# An Exposed Tryptophan and a Greasy Groove: Binding an Ethanolamine Utilization Protein

The most distinctive residue of this site is a tryptophan on the target, sitting beside a lysine and just past a pair of serines. The target is an ethanolamine utilization protein from Aneurinibacillus, possibly a single domain of it. The binder is a small helical protein of 94 residues. Every structure and every binding effect described here is a computational prediction; nothing was measured in the laboratory.

Target sequence: MTYDTALIERIVAEVIGRLRPETERSRPTRPGLLLVYPGEFESQAVAVVEKELQAGWNVYHAQIEEMEHVSLHRDVKRLVFLQTDQDLLMRGALGLTGTVASQLLAEGLLRGLPALLVPCSSLKWLLDVRAGEAVLSPAAKRYRQHIRTHAAELGAFGATLGSMADVLALADTFVEEEVTGESMEGRTSRSERTTVFEGKVLTQNDVQQAKERVLYVSSSTVVTPLARDAARTNGVTIQVDER

Starting binder sequence: DDEFLSFILEDFEEEMIDISKSKNSAALLLLLFELEDAFDYLRYDGNFEAMKELAELMKAFFEMNKGRDEEFDEIFKEKMSEFEEFFDDDDDDD

Predicted starting complex, target first:
Amino acid sequence: MTYDTALIERIVAEVIGRLRPETERSRPTRPGLLLVYPGEFESQAVAVVEKELQAGWNVYHAQIEEMEHVSLHRDVKRLVFLQTDQDLLMRGALGLTGTVASQLLAEGLLRGLPALLVPCSSLKWLLDVRAGEAVLSPAAKRYRQHIRTHAAELGAFGATLGSMADVLALADTFVEEEVTGESMEGRTSRSERTTVFEGKVLTQNDVQQAKERVLYVSSSTVVTPLARDAARTNGVTIQVDER
Amino acid sequence: DDEFLSFILEDFEEEMIDISKSKNSAALLLLLFELEDAFDYLRYDGNFEAMKELAELMKAFFEMNKGRDEEFDEIFKEKMSEFEEFFDDDDDDD
Repeated sequence: MTYDTALIERIVAEVIGRLRPETERSRPTRPGLLLVYPGEFESQAVAVVEKELQAGWNVYHAQIEEMEHVSLHRDVKRLVFLQTDQDLLMRGALGLTGTVASQLLAEGLLRGLPALLVPCSSLKWLLDVRAGEAVLSPAAKRYRQHIRTHAAELGAFGATLGSMADVLALADTFVEEEVTGESMEGRTSRSERTTVFEGKVLTQNDVQQAKERVLYVSSSTVVTPLARDAARTNGVTIQVDER
Repeated sequence: DDEFLSFILEDFEEEMIDISKSKNSAALLLLLFELEDAFDYLRYDGNFEAMKELAELMKAFFEMNKGRDEEFDEIFKEKMSEFEEFFDDDDDDD
């Protein structure tokens, strides 16, 4: 049985890191953040995320298909999985480590590190508790609830589901000194439009709020498919303002 | 399957609104890439009607945000041109 060279190199690097002189501590030390993603994940998206995070984080990359061995750098203080499928979610909840992604997640959780899991397109409904429940069969609702239960257990382990917006928000969490915590609760401003719409895009919500009247829009206003459906359903006429 | 599509479109519309109200140019680009990923998923699934509806949502997303960020406008035009070529080729019935 020969020693794994990569393992030896990791051990040596860790030992050397413990022996580093304190003079290297004079520079600002950013905490580590590990981005985990599959090889076919959009490389421009990874670049955007890294650019936004690198002012506050030392960003490490784990491209899943190119790794033969799990290696979680000691500087890493947070994990971000940019693409979470059902397999990873269920393995994480059950503690199964049969894939590189699940091994990285498990190692991070065992170290007490928070992980942010961005669901893939087919699991995006996990981010919205209202997602289409009324139209699902009882069996489908039960299976969805099963998945939600495991996602909640992951949250209890420190691995929470979130959107790409939550990933970008991590740029604001690197704070060396405590500042007054401020909740960013302004996702949607309340809009009470009744007859004239002045925005660039008319949405379903805009139509529902103006449901009793003709709704005037400019010729440059874009009407979404859901807004057209809501107008038909609510009896709202969308009319171009000829000014 | 139509129920799942309606959910996907509603979720994207809500996110589109939220991101358009933020002044975060990175969020615009990331949502664009997310929409493209959803488009590729629907293509693999063979759901061409859903792909058309998603393309219309992508156009609305562009109209809400064009002129805010030069990089976003440039990348969007490239991606949308690829989508339009996909539908135009299929309509010609080679």

In the starting model, two binder helices do most of the work. Helix 1 brings F7 against the target's W125 and A131, and F4 against S122. The acids D11 and E15 form salt bridges with the target's K124, as does E34 on helix 2. Helix 2 lays A26, L29, L30 and F33 along a largely hydrophobic groove lined by the target's A45, V48, V49, M164 and L168. Farther along, D37 hydrogen-bonds to S121 and Y41 rests on S122. This design is the first baseline, and each variant is compared with the best design so far.

## The groove under helix 2

When introduced into this binder, A26R together with M64W is predicted to impair binding to the target by a wide margin. A26 is a small residue tucked against the target's E52 and L168, while M64, on helix 3, has no steady contact with the target. The variant has no trustworthy modelled pose, so its new contacts cannot be read. Arginine is probably too bulky for the space alanine fills, but the paired swaps leave the blame unassigned. The baseline is unchanged.

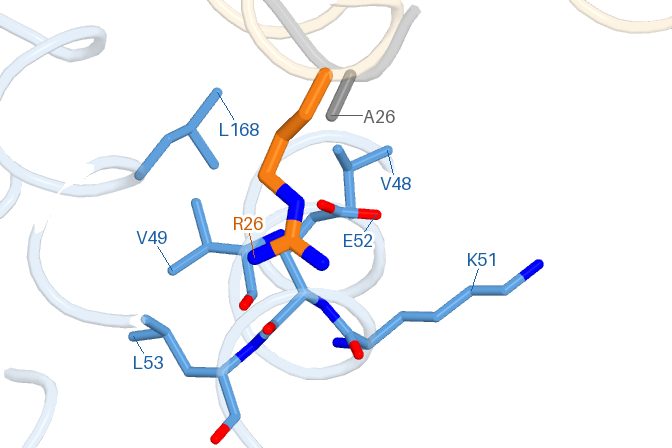
A26R laid onto the earlier design's pose, with the old side chain in gray, the new one in orange and target residues including V48, E52 and L168 in blue. These views use one predicted model apiece and draw its polar contacts as dashes; the text counts only contacts that most of the models share.

L30R with D37K yields a binder that, compared to the baseline, is predicted to grip the target far less firmly. In the baseline, L30 is buried among the target's A45, V48, V49, M164 and L168, and D37 hydrogen-bonds to S121. Again the model settles on no reliable pose. A likely reason is that arginine brings charge into an oily groove, though D37K may contribute too. The baseline stays as it was.

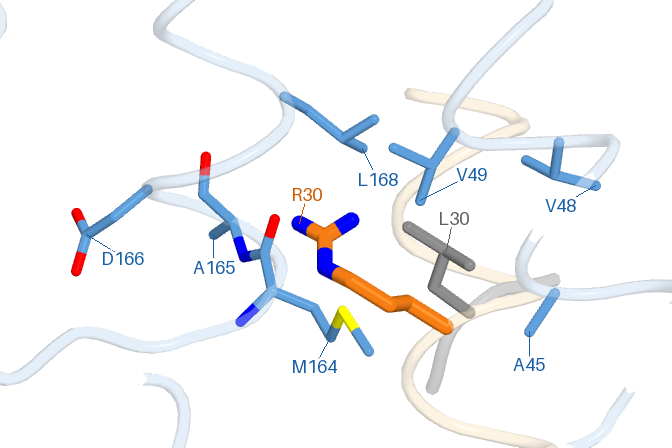
L30R laid onto the earlier design's pose, near the target's A45, V48, V49, M164 and L168.

## The serines and the tryptophan

Grafting D37E and Y41W onto the baseline is predicted to improve its grip on the target. Both residues sit toward the end of helix 2. The hydrogen bond from position 37 moves from the target's S121 to Q83, and W41 covers both S121 and S122 where Y41 reached only S122. The pose shifts, and F4 leaves S122. The longer acid and the larger aromatic ring plausibly extend the contact, but their separate shares are unknown. Both swaps are carried forward.

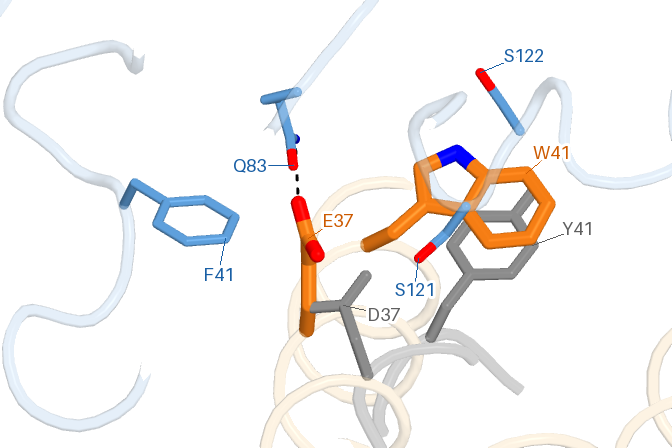
D37E and Y41W beside the target's F41, Q83, S121 and S122.

The effect of F4E with E14D on binding is predicted to be negative. In the new baseline, F4 on helix 1 packs against the target's W125 and R144, and E14 lies only marginally near R130. After the swaps, E4 has slight contact with S122 and R144, and D14 sits close to the like-charged D128. Losing an aromatic ring from the tryptophan is a plausible cost, although the second swap and a shifted pose cloud the reading. Neither swap is kept.

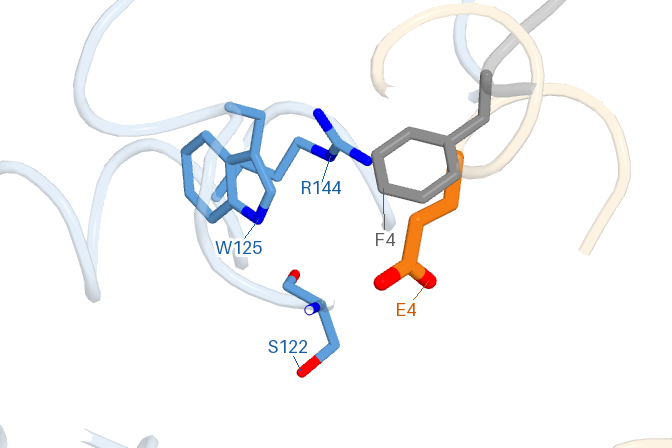
F4E near the target's S122, W125 and R144.

## The aromatic at position 33

For the variant carrying A26G and F33M, binding to the target probably deteriorates, and steeply. A26 still touches E52 and L168 in the baseline, and F33, two helical turns on, lies across the target's E42, Q44 and A45. With both changed, no dependable pose emerges. Glycine removes a small contact and can loosen a helix, while methionine gives up the aromatic ring; the pair cannot say which matters more. The baseline holds.

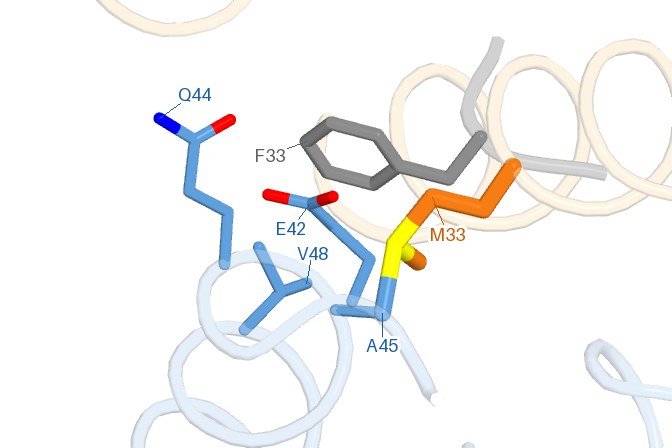
F33M beside the target's E42, Q44, A45 and V48.

The next variant makes one change at the same place, F33L, and its predicted affinity flag reads down, by a large step. Here the loss belongs to position 33 alone. Phenylalanine covers E42, Q44 and A45; with leucine, the model no longer finds a convincing pose. Leucine is still hydrophobic, so the missing size and aromaticity are the likelier cause. F33 remains in the baseline.

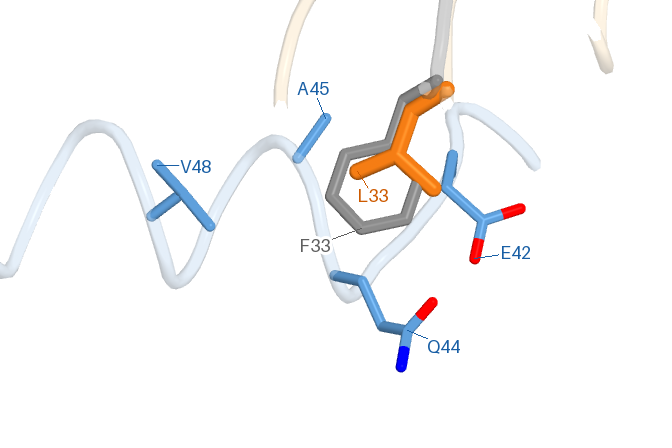
F33L beside the target's E42, Q44, A45 and V48.

## Beyond the contact and along its rim

When introduced into this binder, L9F with E53K is predicted to improve binding to the target. Neither position, one on helix 1 and the other on helix 3, steadily touches the target before or after the change. The only gain listed at the interface is D11 packing on the target's D128, an unpromising pairing of two acids. The contacts therefore do not explain the improvement, which could arise within the binder itself. Both swaps join the baseline.

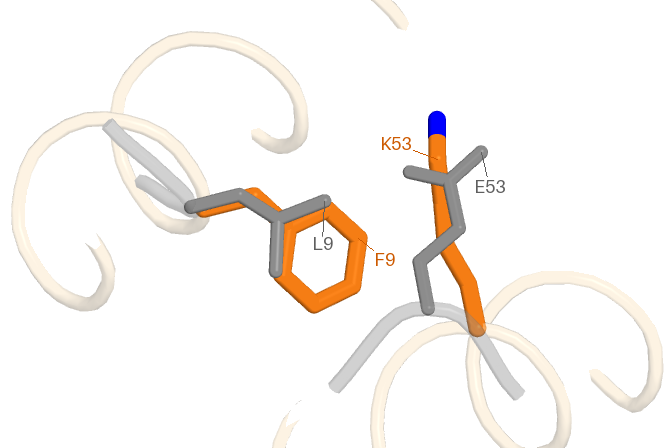
L9F and E53K on the binder, with no target residue close enough to be drawn.

E37D with W41F yields a binder that, compared to the baseline, is predicted to grip the target much less firmly. These swaps revisit the end of helix 2. E37 loses its hydrogen bond to the target's Q83, leaving D37 with a faint contact to S121, and F41 touches S122 only lightly where W41 covered both serines. D11 also comes away from D128. The shorter acid and smaller ring probably reach less of the surface, but the two effects are not separated. E37 and W41 stay.

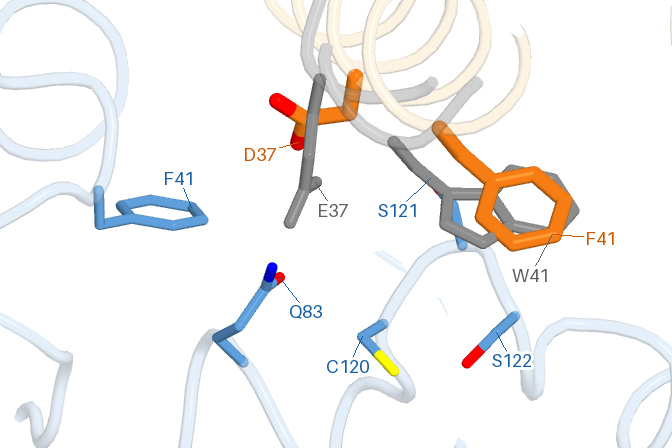
E37D and W41F beside the target's F41, Q83, C120, S121 and S122.

Grafting E3I and K23I onto the baseline is predicted to loosen its grip on the target severely. E3, near the start of helix 1, packs on the target's V135, and its side chain hydrogen-bonds to that residue's backbone. K23, in the loop after helix 1, rests on S220. The variant gives no reliable pose. Isoleucine cannot replace the hydrogen bond from E3, which may matter, but K23I changes at the same time. The baseline is kept.

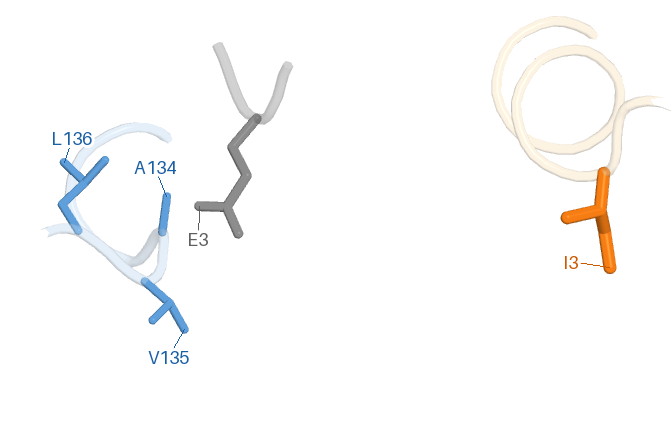
E3I laid onto the earlier design's pose, near the target's A134, V135 and L136.

## The corner at L168 and V222

The effect of A27L on binding is predicted to be strongly negative. A27 sits on helix 2 and only grazes the target's L168 and V222. Leucine packs more fully, on A165 and L168, yet A26 loses its own contact with L168 and D11 leaves D128. The extra bulk probably crowds a close-fitting spot, so added hydrophobic contact does not pay here. Because this is a single swap, the loss can be assigned to it. A27 stays.

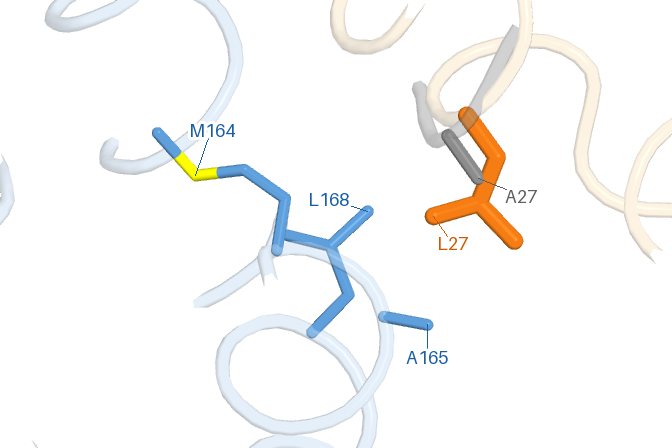
A27L near the target's M164, A165 and L168, with the old binder laid onto the new pose.

For the A60S variant, binding to the target probably improves. Position 60 is on helix 3 and has no steady contact with the target, either as alanine or as serine. Elsewhere, S22 gains packing on the target's V222. How a change so far from the interface would bring that about is not evident from the contacts. The swap is carried forward.

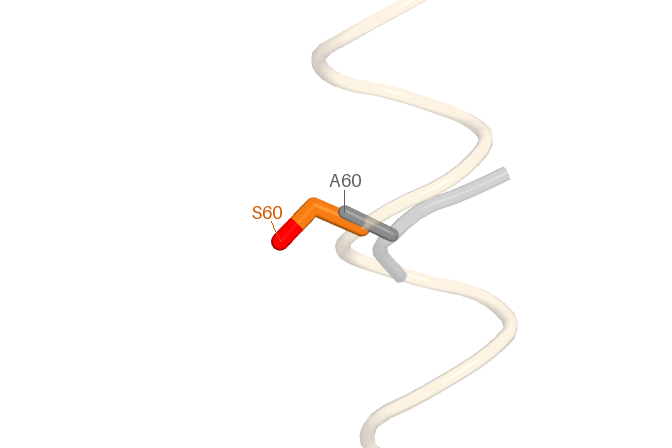
A60S on the binder, with no target residue close enough to be drawn.

F7G and A27L come together in the next variant, and the predicted affinity flag is again down, by a large step. In the current baseline, F7 packs on the target's R130 and A134; glycine has no side chain to do so. L27 again packs on A165 and L168. Three other helix 1 contacts disappear: E14 with R232, E15 with P225 and D18 with R228. Losing the ring and crowding position 27 could both contribute. The baseline is unchanged.

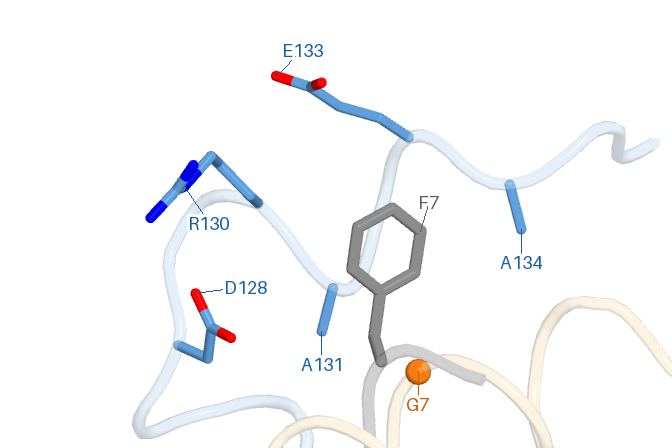
F7G near the target's D128, R130, A131, E133 and A134.

When introduced into this binder, I8L with A27L is predicted to impair binding to the target greatly. I8 only brushes the target's K124, whereas L8 packs on it, and L27 once more sits against A165 and L168. Both local contacts grow, yet the same three helix 1 contacts vanish, including the salt bridges to R232 and R228. The bulk at position 27 is a reasonable suspect, given its effect alone, but I8L is not cleared. Neither swap is kept.

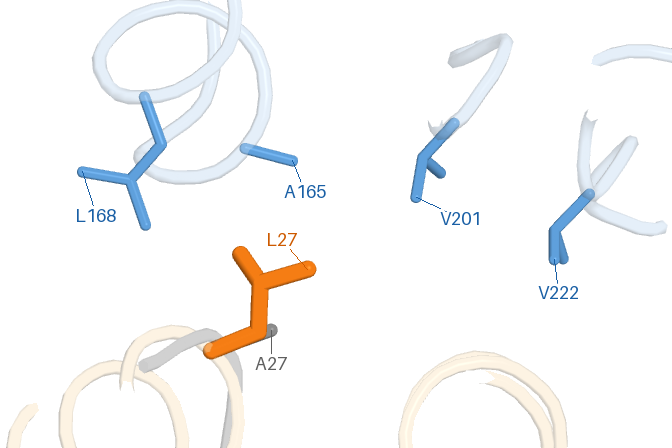
A27L near the target's A165, L168, V201 and V222.

## Helix 3, the groove and helix 1 again

F62R yields a binder that, compared to the baseline, is predicted to grip the target about as firmly. F62 lies on helix 3 without steady contact with the target, and R62 has none either. A position away from the interface can plausibly accept such a change in size and charge with little effect on binding. The swap is not carried forward.

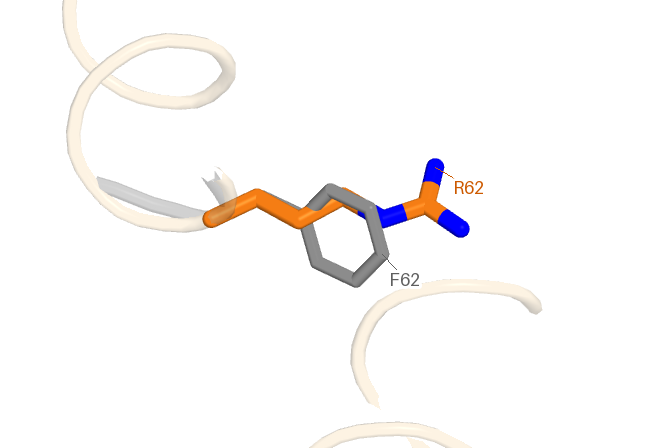
F62R on the binder, with no target residue close enough to be drawn.

Grafting I19A and L29I onto the baseline is predicted to loosen its grip on the target. I19, on helix 1, has a slight contact with V222 that alanine loses, and L29 packs on V48 where I29 only skims it. The pose shifts. N24 gains a hydrogen bond to E52, but the salt bridges from D11 to R130 and from E14 to R232 are lost. Weaker hydrophobic contact and fewer charge pairs fit the decline, without dividing it between the swaps. The baseline remains.

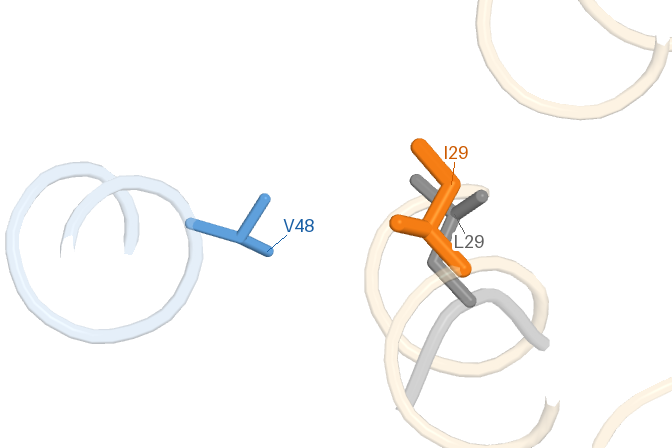
L29I beside the target's V48.

The effect of A27L with E78Q on binding is predicted to be negative, though less severely than for A27L alone on its earlier baseline. E78, on helix 4, does not steadily touch the target, and neither does Q78. L27 packs on A165 and L168 as before, while E14 loses R232, S22 loses S220 and N24 loses V222. Crowding at position 27 again fits, with any part played by E78Q unresolved. A27 and E78 stay.

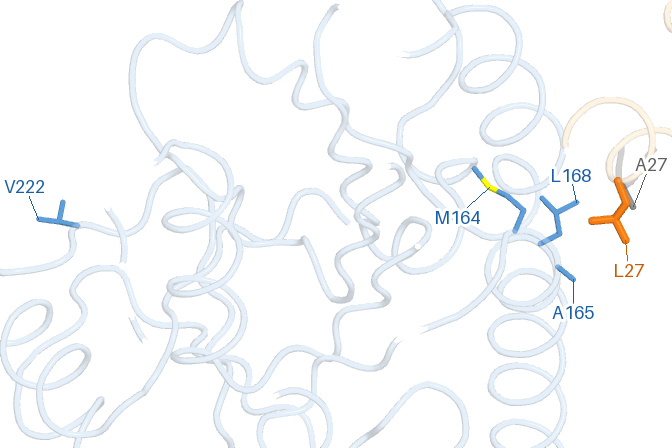
A27L near the target's M164, A165, L168 and V222.

For the variant with F7G and G67E, binding to the target probably deteriorates, by a large margin. F7 gives up its packing on R130 and A134, leaving G7 with a trace of contact at R232. G67 lies in a loop away from the target, and E67 does too. The pose shifts, and F4 loses both W125 and R144. Removing a large aromatic side chain is the likelier cause, but the partner swap prevents certainty. The baseline stands.

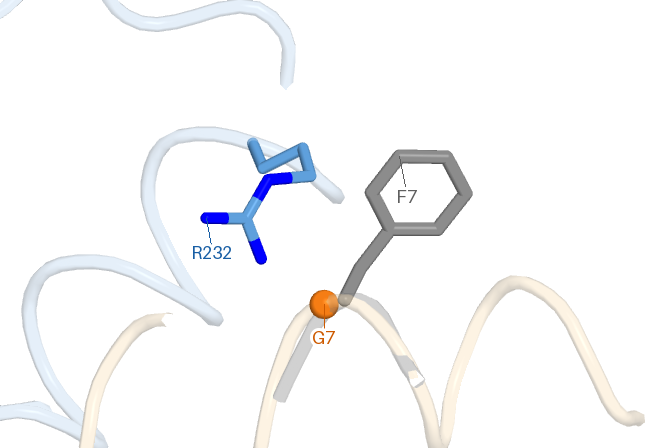
F7G near the target's R232, with the old binder laid onto the new pose.

## The finished design

The overall best is the baseline carrying D37E, Y41W, L9F, E53K and A60S. It is predicted to bind far better than the starting design, and its modelled interface is confident.

Final binder sequence: DDEFLSFIFEDFEEEMIDISKSKNSAALLLLLFELEEAFDWLRYDGNFEAMKKLAELMKSFFEMNKGRDEEFDEIFKEKMSEFEEFFDDDDDDD

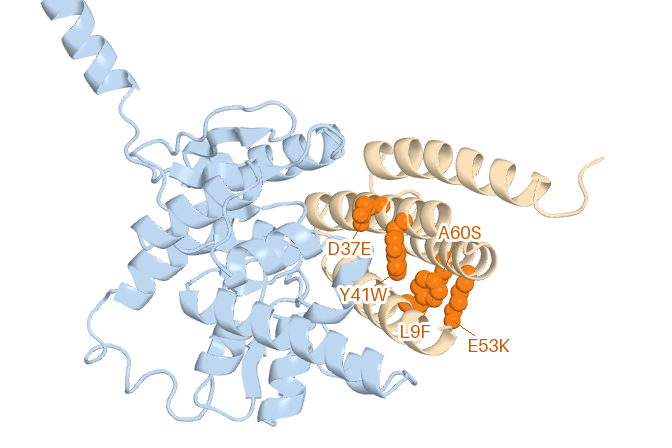
The whole final complex, with the target in pale blue, the binder in pale orange and the side chains that differ from the start shown as orange spheres.

## What this target wants from a binder

The predictions favor a hydrophobic helix 2 that fits closely into the groove. L30 fills its center, among A45, V48, V49, M164 and L168, and L29 adds packing on V48. Position 33 has the clearest requirement: a phenylalanine over E42, Q44 and A45, since leucine alone costs a great deal. Position 27 should stay small; leucine there is harmful alone and accompanies a loss in every combination. A26 also appears to prefer its small side chain, though both replacements were tested with partners.

At the end of helix 2, the favored pair is a glutamate at 37, reaching Q83, and a tryptophan at 41, covering S121 and S122. They are supported as a pair, not individually.

Helix 1 should offer aromatics at positions 4 and 7, for W125 with R144 and for R130 with A134, respectively. Its acids suit the target's basic patch: in the final model, D11 pairs with R130, E14 with R130 and R232, E15 with K124, and D18 with R228. E3 adds a polar contact at V135. None of these helix 1 roles is isolated by a single swap.

What to avoid, on this evidence, is charge in the groove, extra bulk at 27 and trimmed aromatics at the contact. Positions that never touch the target still deserve attention: F62R changes little, yet L9F with E53K, and A60S alone, are predicted to help for reasons the contacts do not show.